# Nanobody substitutions against a phosphopantetheine-binding protein

The nanobody covers a largely helical surface of its target, a phosphopantetheine-binding protein from Pseudonocardiaceae. Hydrophobic side chains lie among charged ones here, and an adjoining loop offers acidic groups and exposed backbone. All structures and outcomes below are computed, with nothing measured in a laboratory.

Target sequence: MNTRDQVRLAWAEVLDVESVPDDVNFFELGGDSLLLIVLLERLNAFTERDLEAADLFQHSTVTAQVELLNSPETKRELVELGATNRRGLIGRARQGN

Starting nanobody: QVQLVESGGGVVQAGGSLRLSCAASGSTSNINRMAWYRQAPGNVRRLVAAISRRLGLTNYEDSVRGRFTISRDNAENTVSLQMNSLKPEDTAIYYCNVKEFDFALGSTSRSWGQGTQVTVSS

A model of the two together, with the target as the first chain:
């Protein structure tokens, strides 16, 4: 089962629907902030990386989440740079300093 | 709060099989993923196989796909790795790993076993 099918299953289970469109926003399909945390738990249960709630707010469709999960992970650089992740810092310092 | 006990490691000839087992105990209600990782000398620890609690979704490293099978006994919080057609390249310390999800914090934590050696002789 590929990543897209796994994400679709997680969405369908969380939203209690038979199937989900890949390019519709989670909140437009009846999602809310509590269901988003449930989705976060479900996605983290089958992925190598540990997603955060901010990731799901920024990537709010099945397609966007699949692309996120298949992309190179950059969060390891944030963890390596400091114990206190100051959120959402994106820049060249994370890449290679 | 979660304790992991691995078993089933050992020495086996190339082409042989081993079955690893890992039992989770303690506060296990928040476990949402169980996995096997391995680390060969001079390499980083890498995912071998994982299984999710709720949907039973499995992921495998490409080099083990079709040879290794991860399975979970839901009643006992035990994860197993059936390793068939073993190769010398599979020689490593194998680690059991679990993820827990804390709904109050919205965060994931990980626990690791002590590791069990698998040695595949040619």
């Amino acid at each position: 089962m590929n990543t897209r099918d796994q994400v679709r299953l997680a969405w369908a289970e969380v939203l209690d629907v038979e199937s989900v469109p890949d390019d519709v926003n989670f909140f437009e399909l009846g999602g809310d902030s509590l269901l988003l945390i449930v989705l976060l738990e479900r996605l983290n249960a089958f992925t190598e990386r540990d997603l955060e709630a901010a990731d799901l707010f920024q990537h709010s469709t099945v397609t966007a989440q699949v692309e996120l999960l298949n992309s190179p992970e950059t969060k390891r650089e944030l963890v390596e740079l400091g114990a206190t992740n100051r959120r959402g810092l994106i820049g060249r310092a994370r890449q290679g300093n | 709060q979660v304790q992991l006990v691995e078993s089933g490691g050992g020495v086996v000839q190339a082409g042989g099989s081993l079955r690893l087992s890992c039992a989770a105990s303690g506060s296990t209600s928040n476990i949402n993923r169980m996995a096997w990782y391995r680390q060969a000398p001079g390499n980083v620890r890498r995912l071998v196989a994982a299984i999710s609690r709720r949907l039973g979704l499995t992921n495998y490293e490409d080099s083990v796909r079709g040879r290794f099978t991860i399975s979970r006994d839901n009643a006992e919080n035990t994860v197993s790795l059936q390793m068939n057609s073993l190769k010398p390249e599979d020689t490593a310390i194998y680690y059991c790993n679990v993820k827990e999800f804390d709904f109050a914090l919205g965060s994931t934590s990980r626990s690791w076993g002590q590791g069990t050696q698998v040695t595949v002789s040619s």

Numbering runs sequentially along each chain, without an antibody scheme. Substitutions are always in the nanobody, in its binding loops CDR1, CDR2 and CDR3. Each design is built from and compared with the current lead, initially the starting nanobody, and its substitutions are kept only if it takes over.

## 1. What does L57G do in CDR2?

Result: Predicted binding is weaker. Leu57 rests against target Gln6 and Phe46, whereas glycine makes no lasting contact. Binder Arg33 gains contacts with target Ala45 and Thr47, but these apparently cannot make up for the missing hydrophobic side chain.

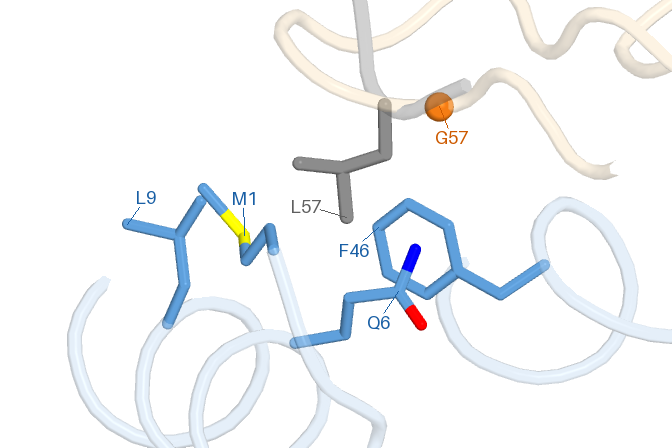
L57G near target Met1, Gln6, Leu9 and Phe46, with the old side chain gray, the new one orange and target residues blue. Here and below, any dashes link polar atoms that lie close in one sampled model; the description keeps to bonds found in a majority of the models.

## 2. How does R110H in CDR3 fare?

Result: Predicted binding is essentially unchanged, so the current lead stays. Arg110 forms a salt bridge with target Asp50 and a hydrogen bond to the backbone of target Glu48. In a shifted pose, histidine touches and hydrogen-bonds to Asp50, which may be a fair exchange.

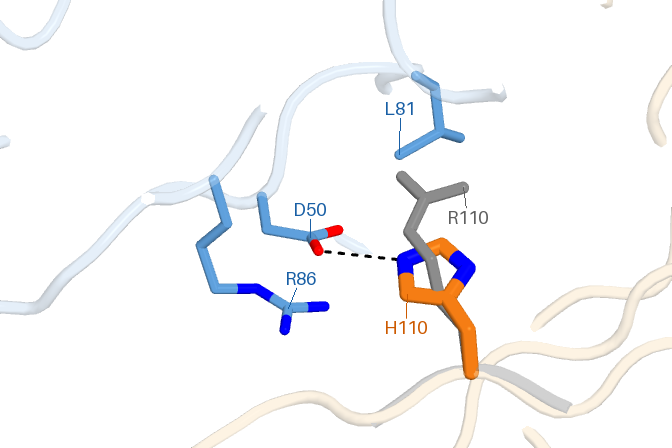
R110H near target Asp50, Leu81 and Arg86, with the old binder overlaid on the new pose.

## 3. What follows from F103I in CDR3?

Result: The design is less likely to bind, by the model. Phe103 lies against target Val38 and Glu41, but isoleucine reaches only Glu41. Despite gains elsewhere, binder Phe101 loses target Ile37 and binder Arg54 loses its salt bridge to target Glu13. The larger ring probably covers this helix better.

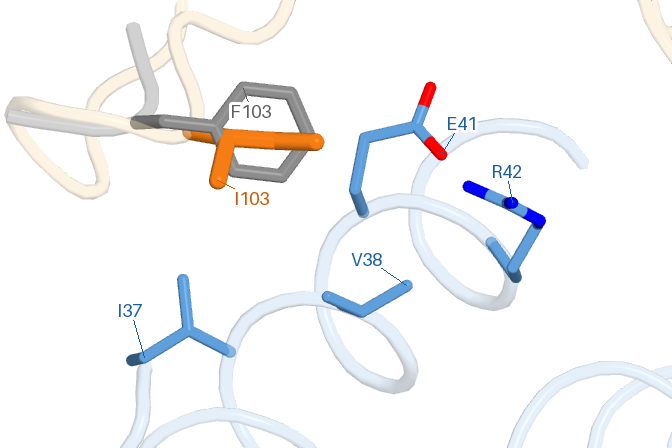
F103I beside target Ile37, Val38, Glu41 and Arg42.

## 4. What is the effect of N32K in CDR1?

Result: Predicted binding is much weaker. Asn32 sits against target Glu41 and Ala45, hydrogen-bonding to Glu41's side chain and backbone. With lysine, the model cannot place the nanobody reliably. A positive charge might seem to suit glutamate, but the long side chain may not fit.

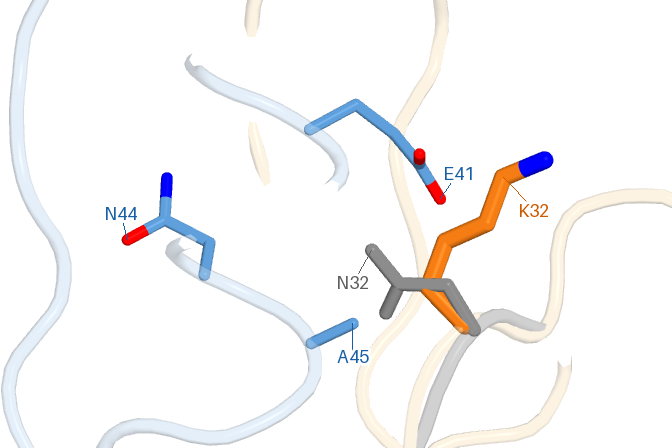
N32K overlaid on the earlier pose, near target Glu41, Asn44 and Ala45.

## 5. How do K99L, F101L and R110Y act together in CDR3?

Result: The combination is predicted to destabilize the complex greatly, leaving no dependable pose. In the current lead, Lys99 and Arg110 pair with target Asp50 and hydrogen-bond to nearby backbone, while Phe101 covers target Ile37, Leu40 and Glu41. Losing both positive charges beside an acidic loop is a plausible cause, though no substitution is isolated.

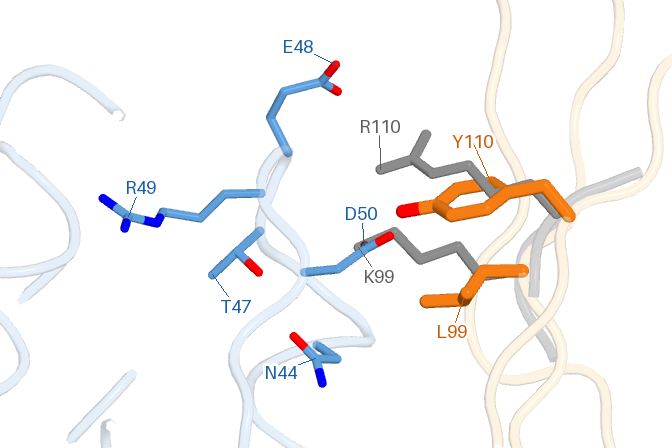
K99L and R110Y overlaid on the earlier pose, near target Asn44 and Thr47 through Asp50.

## 6. What happens with T58N in CDR2?

Result: Predicted binding is reduced. Thr58 only grazes target Gln6, and asparagine has no persistent contact, while binder Arg33 gains some. These small changes do not explain the decline.

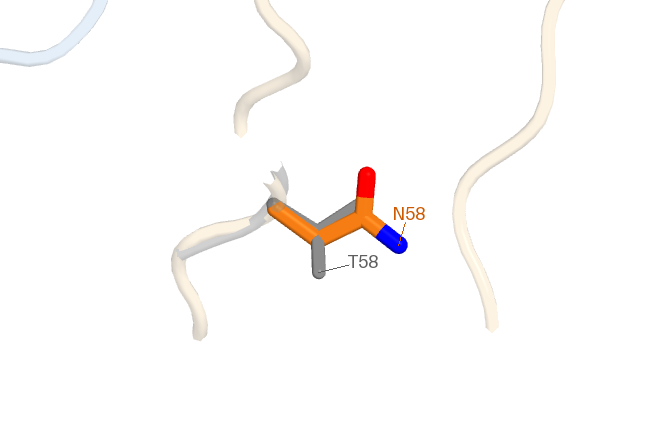
T58N with the old binder overlaid on the new pose and no target residue close enough to draw.

## 7. What does N32Y do in CDR1?

Result: By the model, this design is far less likely to bind. No trustworthy arrangement emerges when tyrosine replaces the compact asparagine beside target Glu41 and Ala45. Lysine and tyrosine differ in chemistry but are both large, which suggests limited room.

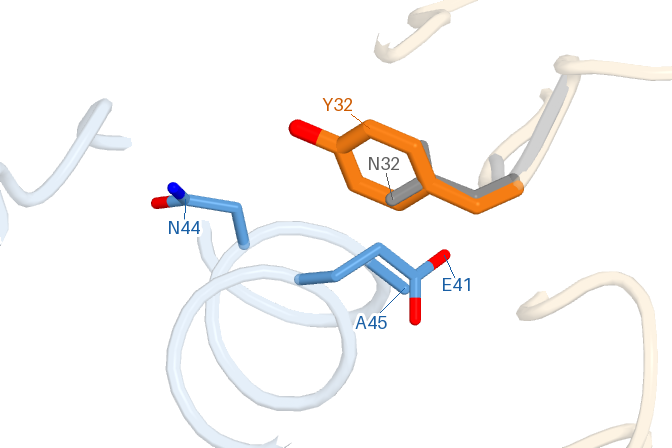
N32Y overlaid on the earlier pose, near target Glu41, Asn44 and Ala45.

## 8. How does G106L in CDR3 fare?

Result: Predicted binding is stronger, and this design becomes the current lead. Gly106 merely brushes target Leu40, whereas leucine settles against target Ile37. Binder Phe103 also reaches Ile37, as binder Phe101 lets go of it. Added hydrophobic cover on this nonpolar side chain is the likely benefit.

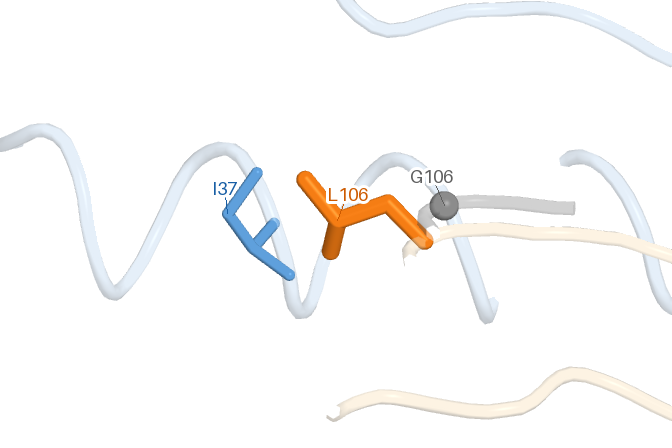
G106L beside target Ile37.

## 9. What follows from R54D in CDR2 with K99Q and T108H in CDR3?

Result: Predicted binding is sharply reduced, and the pose becomes uncertain. Arg54 lies against target Arg42, so aspartate might seem a better charge match. However, the design also replaces Lys99, which binds target Asp50 and the backbone of Asn44 and Thr47, and Thr108, which touches Asp50. Their separate effects are unknown.

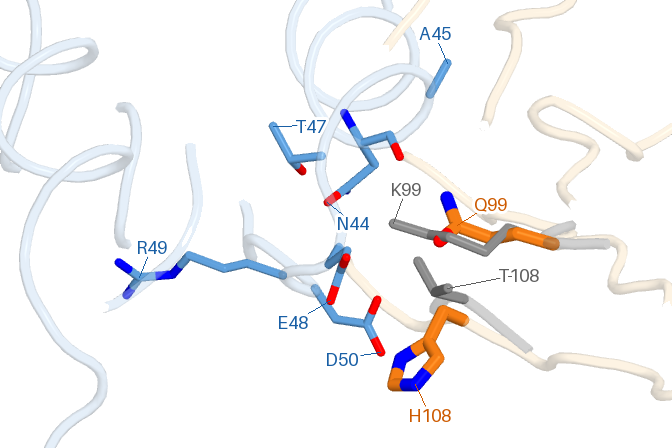
K99Q and T108H overlaid on the earlier pose, near target Asn44, Ala45 and Thr47 through Asp50.

## 10. How do N32D and R33Y in CDR1 combine with T108F in CDR3?

Result: The design is much less likely to bind, by the model, which finds no reliable placement. Asn32 and Arg33 meet target Ala45, and Thr108 meets target Asp50. The new aspartate could repel target Glu41, or either new ring could crowd the interface.

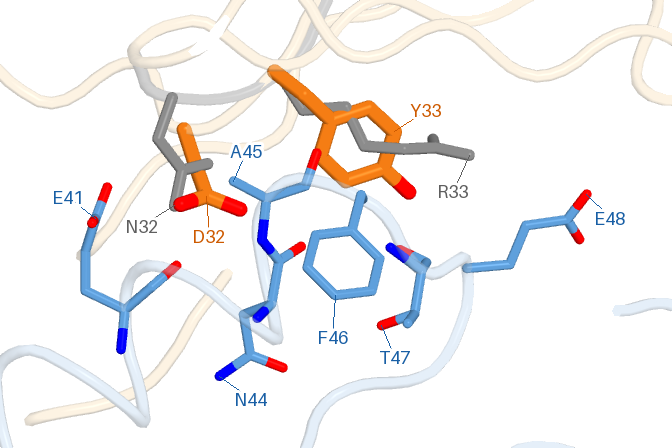
N32D and R33Y overlaid on the earlier pose, near target Glu41 and Asn44 through Glu48.

## 11. What is the effect of R33H in CDR1?

Result: This substitution is predicted to destabilize the complex severely. Arg33 leans on target Ala45, and with histidine no convincing pose remains. That contact alone hardly explains so large a drop, but arginine's reach and positive charge may suit the neighboring acidic loop.

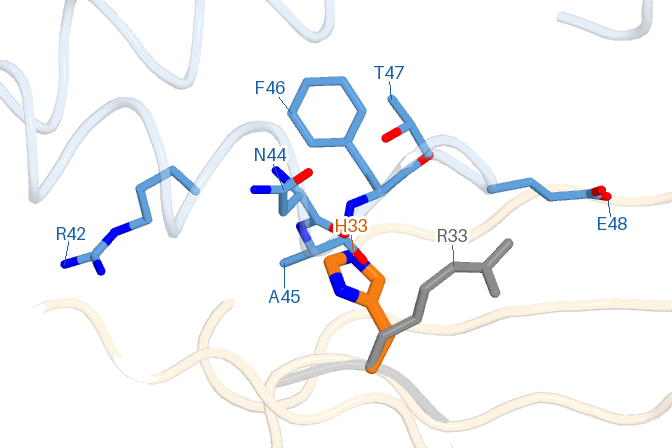
R33H overlaid on the earlier pose, near target Arg42 and Asn44 through Glu48.

## 12. What happens with T108N in CDR3?

Result: Predicted binding is improved, making this the current lead, with Leu106 retained. Threonine touches target Asp50; asparagine keeps that contact and also reaches target Asn44, forming a hydrogen bond. Binder Arg33 gains hydrogen bonds to the backbone of target Ala45 and Phe46. Together these seem to outweigh the lost salt bridge between binder Lys99 and Asp50.

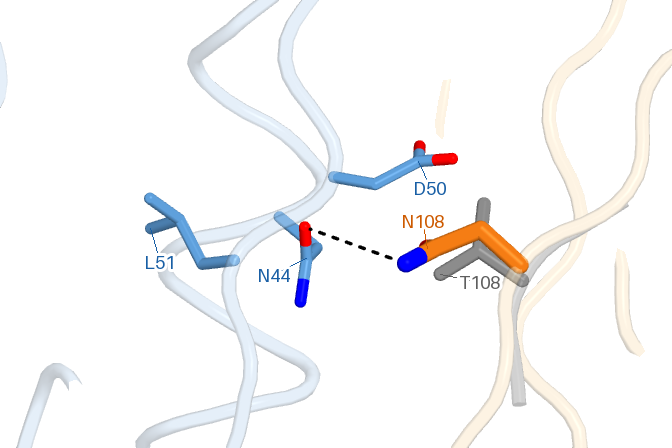
T108N near target Asn44, Asp50 and Leu51, with the old binder overlaid on the new pose.

## 13. What do D102S, L106G and S107G do in CDR3?

Result: Predicted binding is far weaker. Positions 102 and 107 have no lasting target contact before or after, while glycine at 106 gives up target Ile37, and the pose moves. Lost hydrophobic cover fits design 8, although the adjacent glycines may also loosen the loop.

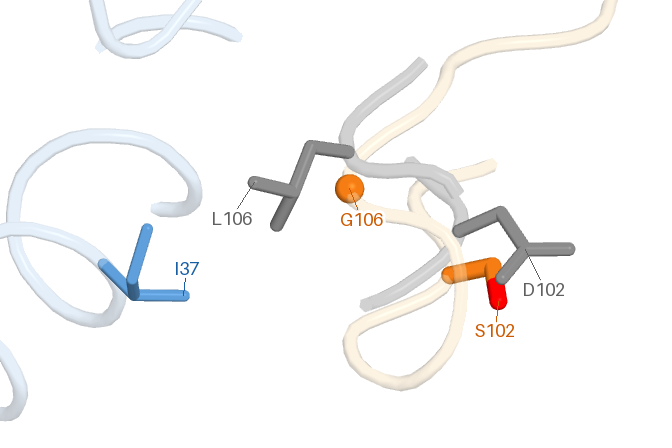
L106G and D102S, with target Ile37.

## 14. How does R33N in CDR1 fare with R54A and L55Y in CDR2?

Result: Predicted binding is greatly reduced. In an altered pose, Asn33 hydrogen-bonds to target Thr47's backbone and Glu48, replacing arginine's bonds to the Ala45 and Phe46 backbone. Ala54 loses target Arg42. Tyr55 keeps target Leu9, trades Ala10 for Phe46 and hydrogen-bonds to Glu13. Binder Asn32 and Ser52 also lose contacts, so the new bonds may come at the expense of overall fit.

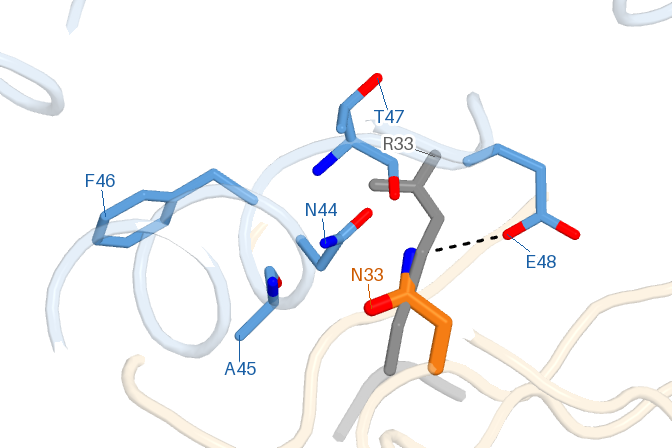
R33N beside target Asn44 through Glu48.

## 15. What follows from L55D in CDR2?

Result: The model makes this design less likely to bind. Leu55 covers target Leu9 and Ala10. In a shifted pose, aspartate loses both and sits near the similarly charged target Glu13. Lost nonpolar contact and repulsion probably contribute, even though binder Lys99 regains its salt bridge.

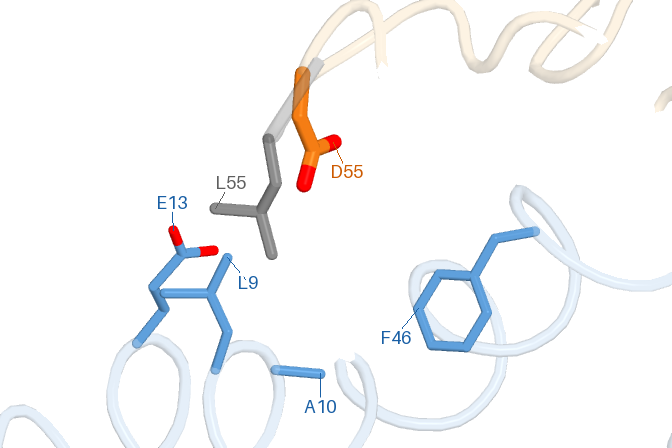
L55D near target Leu9, Ala10, Glu13 and Phe46.

## 16. How do S52D and N59F in CDR2 combine with L106Y in CDR3?

Result: The set is predicted to destabilize the complex. Position 52 still touches target Ala45 and Phe46, 106 still touches target Ile37, and 59 has no steady partner either way. Binder Asn32 loses close contact with target Glu41, as does framework Tyr37 with target Glu48. Aspartate may be uncomfortable against nonpolar residues, but the contacts identify no single cause.

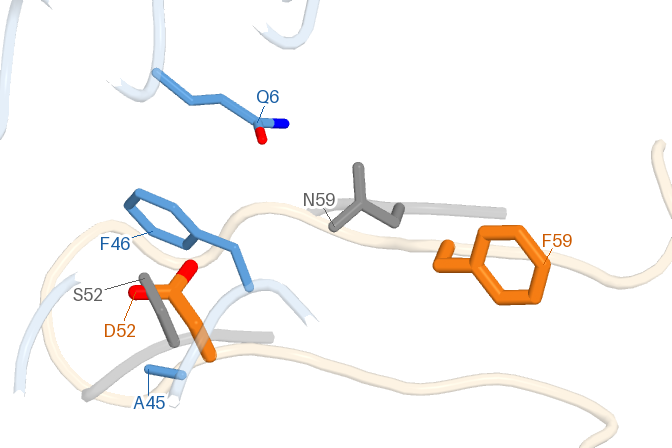
S52D and N59F near target Gln6, Ala45 and Phe46.

## 17. What is the effect of F101Y in CDR3?

Result: Predicted binding is weaker. Both rings lie against target Leu40 and Glu41, but binder Asn108 now fits less closely against target Asn44. The added hydroxyl gains no hydrogen bond to the target and may disturb its neighbors.

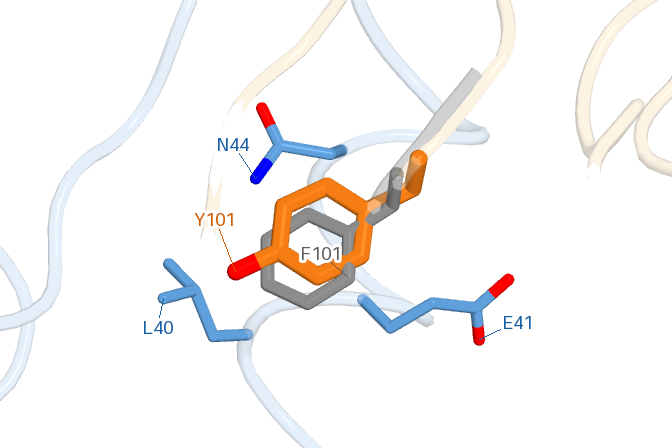
F101Y beside target Leu40, Glu41 and Asn44.

## 18. What does N108R do in CDR3?

Result: Binding becomes far less likely, by the model, and the nanobody's position is unresolved. Asn108 fits against target Asn44 and Asp50, hydrogen-bonding to the former. Arginine could complement Asp50 but is probably too large for a site that accepts threonine and asparagine.

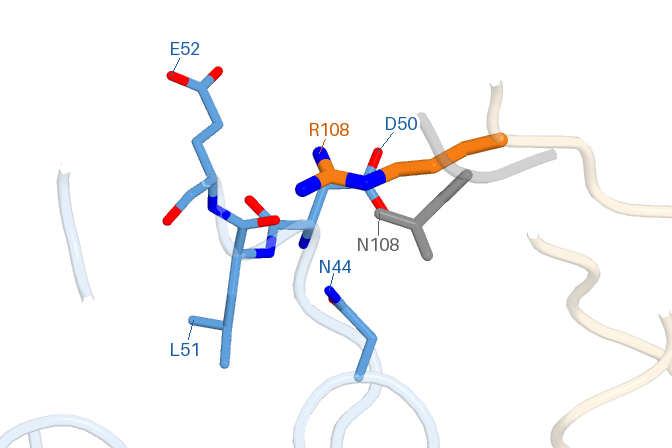
N108R overlaid on the earlier pose, near target Asn44, Asp50, Leu51 and Glu52.

## 19. What happens with N32I in CDR1 plus L55D and L57I in CDR2?

Result: The combination is predicted to stabilize the complex and becomes the current lead. The pose shifts. Ile32 gives up asparagine's hydrogen bonds to target Glu41 but nestles against Glu41, Asn44 and Ala45. Asp55 keeps target Leu9, loses Ala10 and lies near the like charge of Glu13. Ile57 retains target Met1, Gln6 and Phe46 but loses Leu9.

Since L55D alone weakens predicted binding, one or both isoleucines probably compensate for it or change its setting. Neither is tested separately.

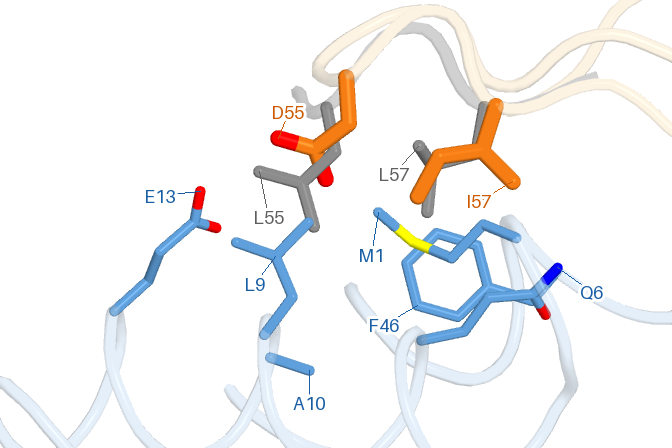
L57I and L55D near target Met1, Gln6, Leu9, Ala10, Glu13 and Phe46.

## What this target wants from a binder

Design 19 is the best overall, carrying N32I, L55D, L57I, G106L and T108N. Its interface is confidently modelled, and its predicted binding is much stronger than that of the starting nanobody.

Final nanobody: QVQLVESGGGVVQAGGSLRLSCAASGSTSNIIRMAWYRQAPGNVRRLVAAISRRDGITNYEDSVRGRFTISRDNAENTVSLQMNSLKPEDTAIYYCNVKEFDFALLSNSRSWGQGTQVTVSS

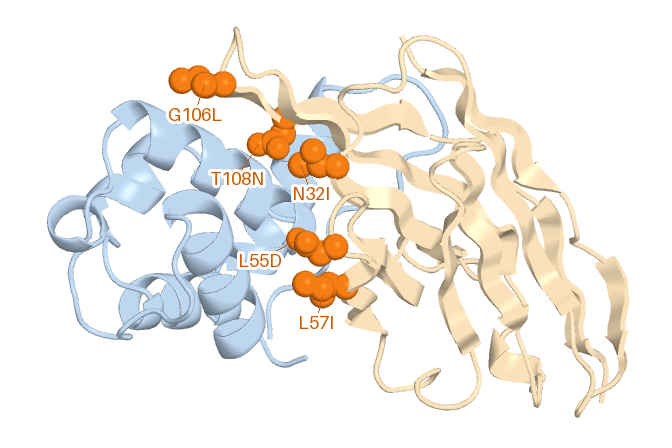
The whole final complex, with the target pale blue, the binder pale orange and side chains that differ from the start as orange spheres.

The predictions favor hydrophobic cover over the target's helices: binder Phe101, Phe103 and Leu106 across target Ile37, Leu40 and Glu41, and leucine or isoleucine at binder position 57 against target Phe46. Binder position 32 appears to need a compact, uncharged side chain, but not necessarily a hydrogen-bonding one.

Around target Asn44 through Asp50, they favor hydrogen-bond donors. Binder Arg33 and Lys99 reach the backbone, although Lys99 is never changed alone, and the small amide of Asn108 meets Asn44. Either arginine or histidine at binder position 110 can engage Asp50.

In the binder, the predictions argue against long or bulky side chains at 32 and 108, histidine at 33, glycine at 57 or 106, asparagine at 58, tyrosine at 101 and isoleucine at 103. Aspartate at 55 is favored only as part of its combination. An opposite charge on the target is not enough reason to add a side chain that may not fit.